The target is a membrane protein from Bacteroidota, possibly a single domain of it: MKTQDPIKTIMTAQVYTVQEDGDLHEVIHMFKKHKIRHVPVLKGKQLVGMISRTDINRLSFGALFENQQGTDETVLEMLSINEVMTSKIKVAQATQSIHEVAHIFTTEKFHTLPVVEDGNLVGIVSTTDVILYFLGKP

The starting binder is a nanobody, numbered sequentially along its chain: QVQLVETGGGLVQPGGSLRLSCTASGFTFSESVMTWYRQAPGKQRELVAVILGDGSHKNYTDSVRGRFTISRDNTKNMVYLQMNSLKPEDTAVYYCNVFMNSSWGQGTQVTVSS

Modelled complex:
């Protein structure tokens, strides 16, 4: 029942990203504005990492998304994205099969993968995307 | 409950040095961003320095960059501020805190005067 269709057929191609030399205030704003939990980090067009809502919560004693103001924004401006991001990331190639990517999700603790093609970020895929595909959803 | 105890302040001449210490408890210290702030008389509390949980990244406000060094010892749950080349403008009560915590310790007084 597993398909050899490429992962790019089920990925999210409209991906919000940040640059590695940005600050964490930008990331938190993006998480709140777009209701997302993971953001790929670029250096120019090159994918160099990922940063998650969980990563930010760990830094902030769990309080950051409770709308506290003031000195929090100053601290965020002093922290750079490249210093708090996960830089040792696994990626999916856009031509990898959905079966291959599903296997990665079964052996790893993460639930989201950036998708690359010819070295460029072209999308993001989640365990939810894979599950919906196997359930016959578009 | 977050608890923060600052020590190491004192009276020092311009050009001198002090090392402040902060003992912290009530949270997962090794994963948390720690900060130093200071408050001079009649002024608002201002951020001085930040350090990531593993000590790999540090940053400073411009007025202290190159003179102050933040560090941490995760085995002792301590944060330090090494203050060199002190100036009268550094006179303040110094506070440590964990990022996003709204409660403050008593702080430690640093006075730089001849």

Every structure and outcome here is predicted, and none comes from a measurement.

As a variant of the starting design, M100N is predicted to bind the target more strongly. In CDR3, methionine lies against target S60 and L64. Asparagine keeps the L64 contact and adds a hydrogen bond to target T71. Next door, binder F99 gains contact with T71 and a backbone hydrogen bond with target F61, although binder E31 loses its salt bridge to target R58. A short polar side chain seems to seat CDR3 better against this target loop. The variant becomes the parent, the best design so far, on which further changes are made.

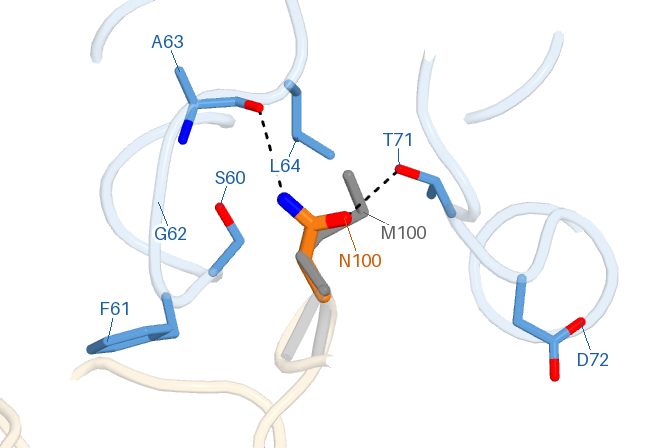
M100N near target S60, F61, L64 and T71, with the old side chain in gray, the new one in orange and target residues in blue. These views use one predicted model apiece and draw its polar contacts as dashes; the text counts only contacts that most of the models share.

The variant with T35I and F99Q looks like a far worse binder than the parent in the prediction. T35, in CDR1, touches target V75, while the ring of binder F99 sits among target L64, T71, V75 and L76. The variant cannot be placed reliably on the target. Putting a polar amide into a largely hydrophobic patch is a plausible cause, but the two changes cannot be judged separately. Neither is kept.

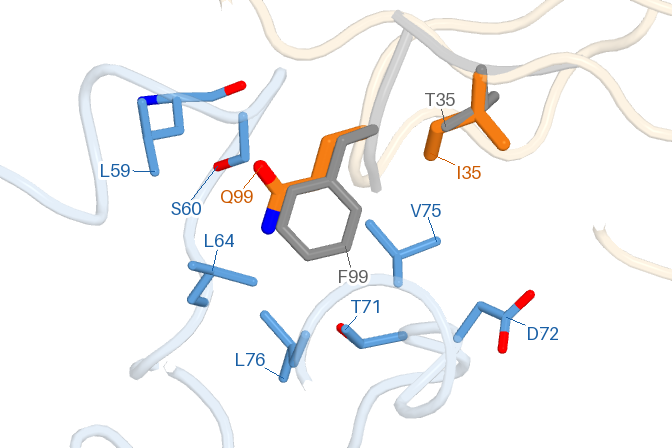
T35I and F99Q, overlaid on the parent's pose, with target L64, T71, V75 and L76.

Variant T28P is predicted to lower affinity. This CDR1 threonine has no steady contact, and proline reaches target F61. However, binder F99 loses its backbone hydrogen bond with F61, and binder E31 leaves target R58. Proline restricts the backbone and may shift the loop, so a new contact can cost more than it brings. T28 stays.

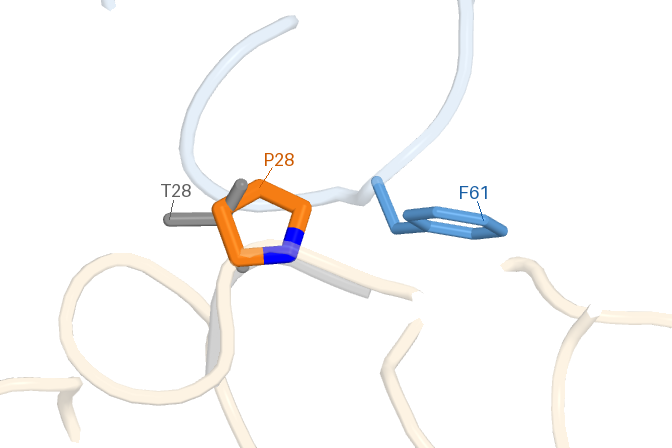
T28P beside target F61.

According to the prediction, T35W makes the binder far worse at holding the target. Threonine rests against target V75, whereas tryptophan yields no dependable binding arrangement. The likely explanation is that a bulky indole has no room here. The parent is unchanged.

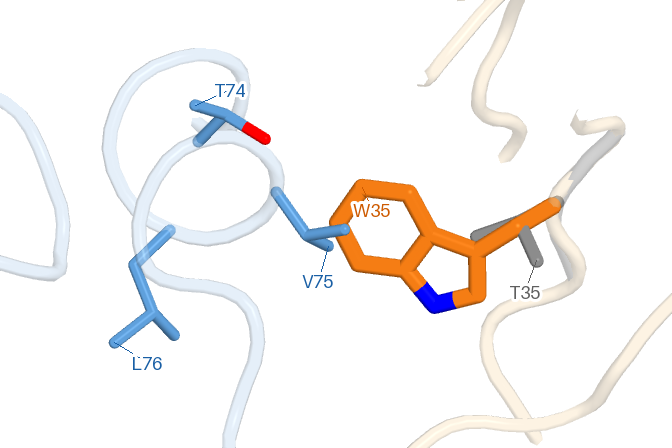
T35W, overlaid on the parent's pose, with target T74, V75 and L76.

Together, S32G and L52M are expected to make a looser binder than the parent. In CDR1, glycine gives up serine's faint contacts with target R58 and L59. In CDR2, methionine keeps leucine's contact with target L79 but trades target E83 for L59. Binder H57 gains a hydrogen bond to the backbone of target M78, yet the losses elsewhere include the backbone bond between binder V33 and target L59. Glycine's flexibility may unsettle CDR1, though either change could be responsible. Both are dropped.

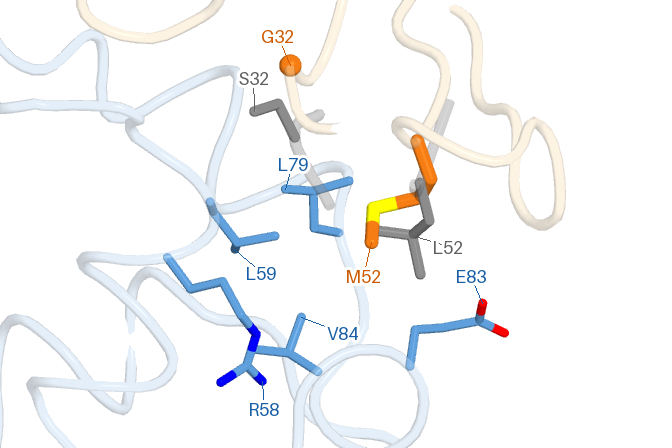
S32G and L52M with target R58, L59, L79 and E83.

As a variant of the parent, N100F is a much weaker binder in the prediction. Asparagine touches target L64 and hydrogen-bonds to target T71, while the variant has no trustworthy placement. Phenylalanine cannot supply that bond and is probably too large for the site. N100 stays.

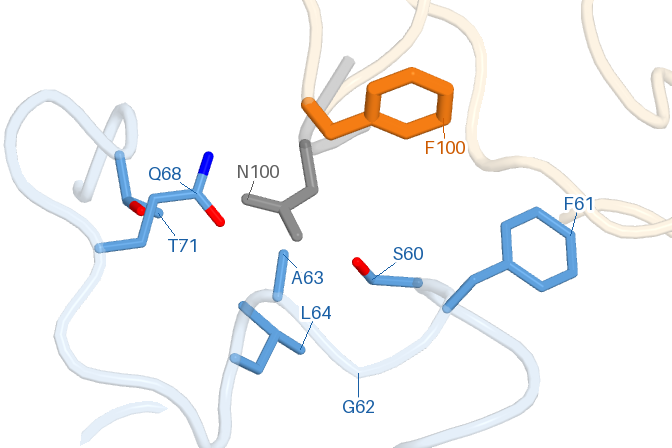
N100F with target S60, F61, L64 and T71.

The variant with F99W and N100S looks like a worse binder than the parent when modelled. Tryptophan extends to target L59 and L79 and hydrogen-bonds to the backbone of target D72, but lacks phenylalanine's backbone bond with target F61. Serine only grazes the target and loses asparagine's bond to target T71. Binder T35 and N101 also lose contacts. The wider reach of the ring apparently fails to offset these losses, and neither change is kept.

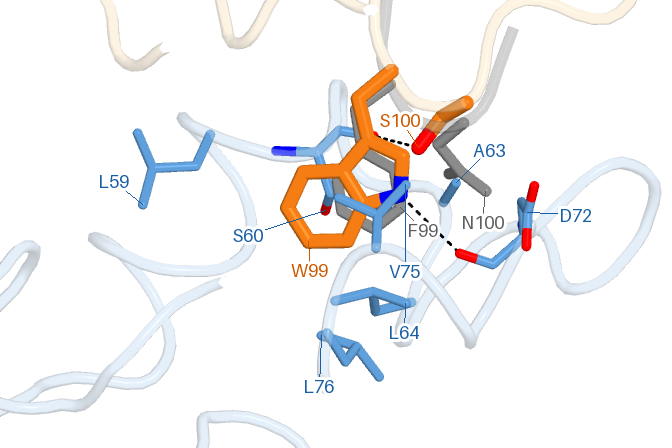
F99W and N100S with target L59, S60, L64, D72, V75 and L76.

The combination of S32L and K58T is predicted to enhance affinity. Where serine only brushed target R58 and L59, leucine lies against target L59, S60 and F61, and binder N100 gains a hydrogen bond to S60. Binder position 58, in CDR2, has no steady contact before or after. Covering hydrophobic surface with leucine is therefore the likelier explanation, although no variant isolates it. Both changes enter the parent.

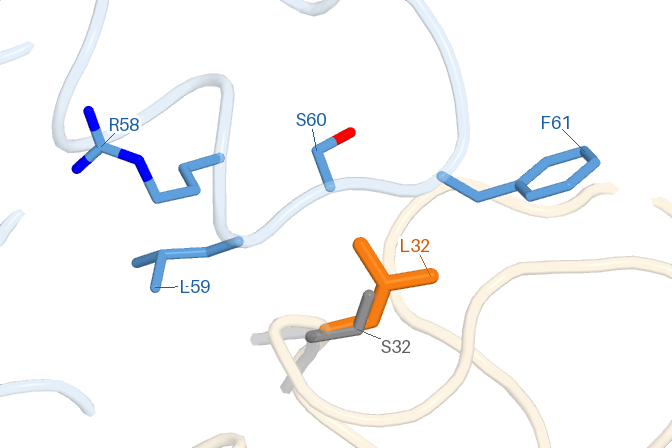
S32L with target R58, L59, S60 and F61.

According to the prediction, G53P with H57Y makes the binder better at holding the target. Both lie in CDR2. Proline meets target L59, where glycine had no steady contact. Tyrosine keeps histidine's contact with target E83, adds target L79 and S80, and hydrogen-bonds to the backbone of target M78. Meanwhile, binder N100 swaps its hydrogen bond to target S60 for one to the backbone of target F61. Proline may stiffen the loop while the longer ring covers more surface, but their shares are unknown. Both are carried forward.

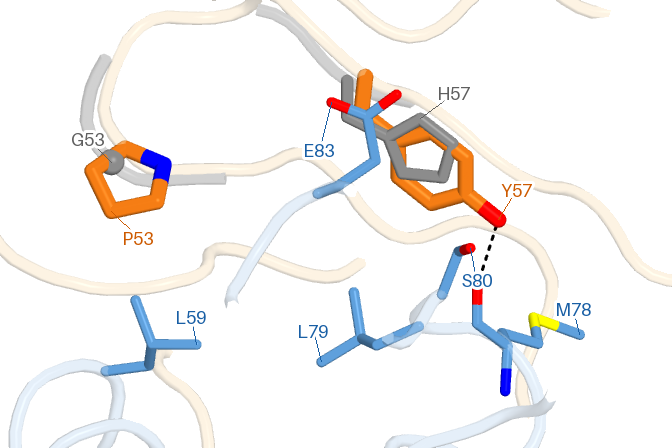
G53P and H57Y with target L59, M78, L79, S80 and E83.

V33P with Y57W is expected to make a far looser binder. In the parent, V33 of CDR1 touches target L59 and shares a backbone hydrogen bond with it, while binder Y57 bonds to target M78. The variant gives no reliable complex to inspect. Proline lacks a backbone NH and tryptophan lacks tyrosine's hydroxyl, so either could break a bond. Both are discarded.

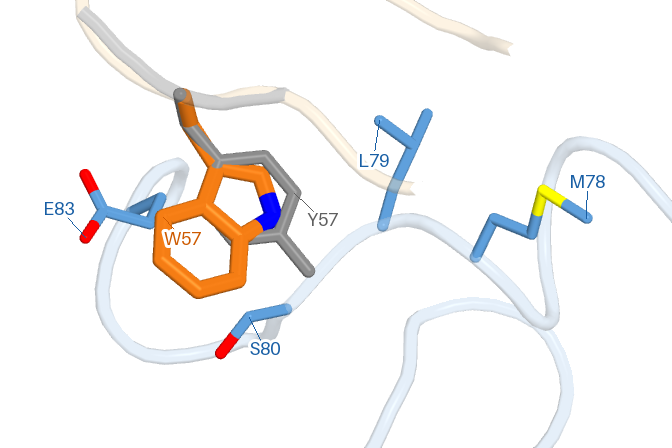
Y57W, overlaid on the parent's pose, with target M78, L79, S80 and E83.

As a variant of the parent, V33F is computed to be a much weaker binder. Phenylalanine still touches target L59 and also reaches target V75 and L79, but the backbone bond with L59 disappears. Binder Y57 and N100 lose contact with target S80 and S60, respectively. The ring probably props the two backbones apart. V33 stays.

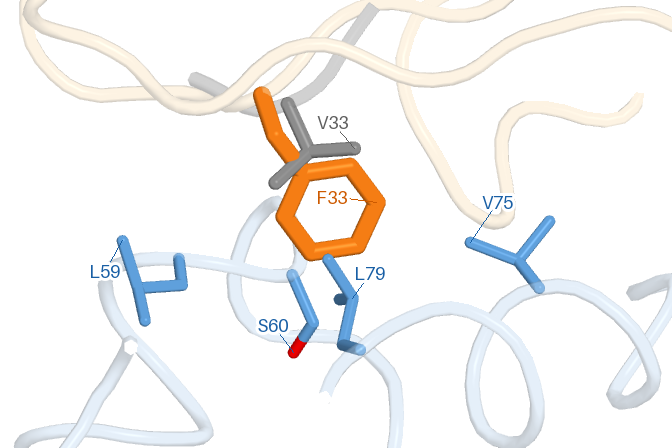
V33F with target L59, S60, V75 and L79.

The variant with T35V and F99V looks like a far worse binder in the prediction. V35 touches target V75 just as threonine did. V99 touches only target F61 and V75, giving up most of the ring's contacts and the backbone bond with F61. Binder V2 and F27 also leave F61. These losses point toward position 99, without proving T35V harmless. The parent stands.

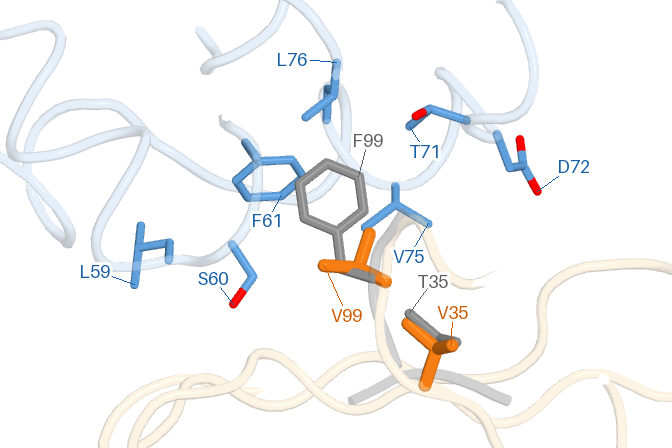
T35V and F99V with target S60, F61, T71, V75 and L76.

Variant V33A is predicted to lower affinity sharply. Alanine still touches target L59, but its backbone hydrogen bond moves to target R58, and binder Y57 loses target S80. Since larger and smaller side chains both fare badly, valine may act as a spacer that keeps the backbones aligned. It is retained.

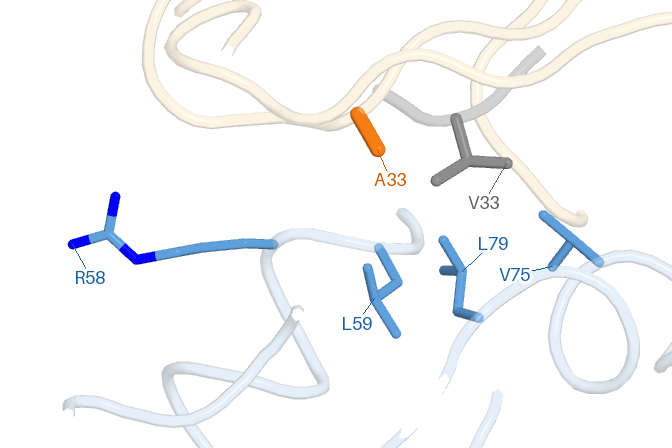
V33A with target R58, L59, V75 and L79.

According to the prediction, N100Q makes the binder worse at holding the target. Glutamine stays against target S60 and L64 and reaches target G62 and D72, but loses asparagine's hydrogen bonds to target T71 and F61. The amide is the same, so the extra methylene probably carries it past its partners. The parent keeps N100.

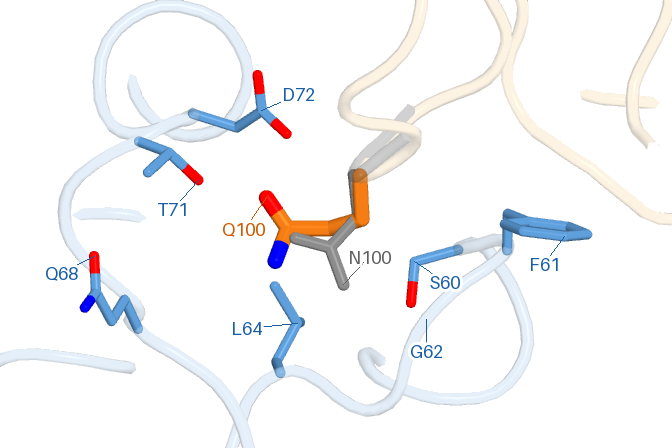
N100Q with target S60, F61, G62, L64, T71 and D72.

S56G is expected to leave binding neither noticeably tighter nor looser. This CDR2 serine only skims target E83, and glycine has no steady contact, which suggests that the side chain contributes little. The change is not adopted.

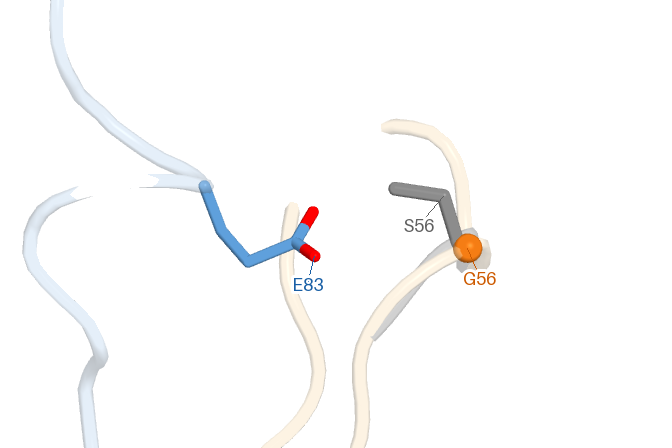
S56G beside target E83.

The best design overall carries S32L, G53P, H57Y, K58T and M100N, and is predicted to bind far better than the start: QVQLVETGGGLVQPGGSLRLSCTASGFTFSELVMTWYRQAPGKQRELVAVILPDGSYTNYTDSVRGRFTISRDNTKNMVYLQMNSLKPEDTAVYYCNVFNNSSWGQGTQVTVSS

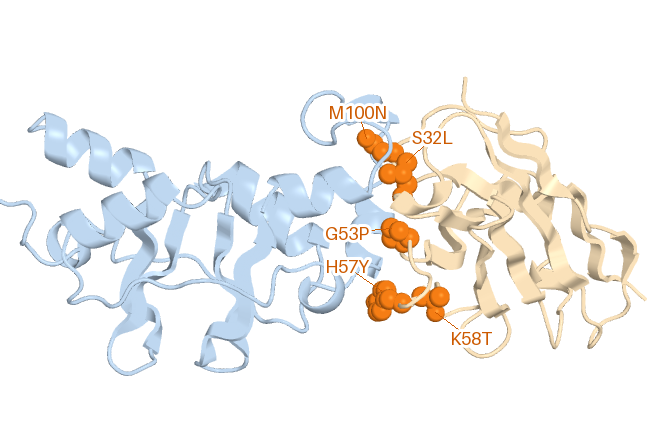
The final complex, with the target in pale blue, the binder in pale orange and the side chains that differ from the start as orange spheres.

For this target, the predictions favor hydrophobic cover joined to well-placed hydrogen bonds to the target's backbone. The binder's core needs a valine-sized side chain at 33 against target L59, a phenyl ring at 99 among target L64, V75 and L76, and a short amide at 100 to bond with target T71 and F61. Around that core, the favored binder has leucine at 32 and proline at 53 by target L59, and tyrosine at 57 along target M78 to E83, though each arrived in a paired change. Position 35 appears best kept small, while 56 seems to matter little.

The predictions argue against great bulk at binder position 35, resizing 33, replacing the ring at 99, lengthening 100 and placing proline at 28. Above all, they disfavor added contacts that come at the price of the backbone hydrogen bonds with target L59 and F61.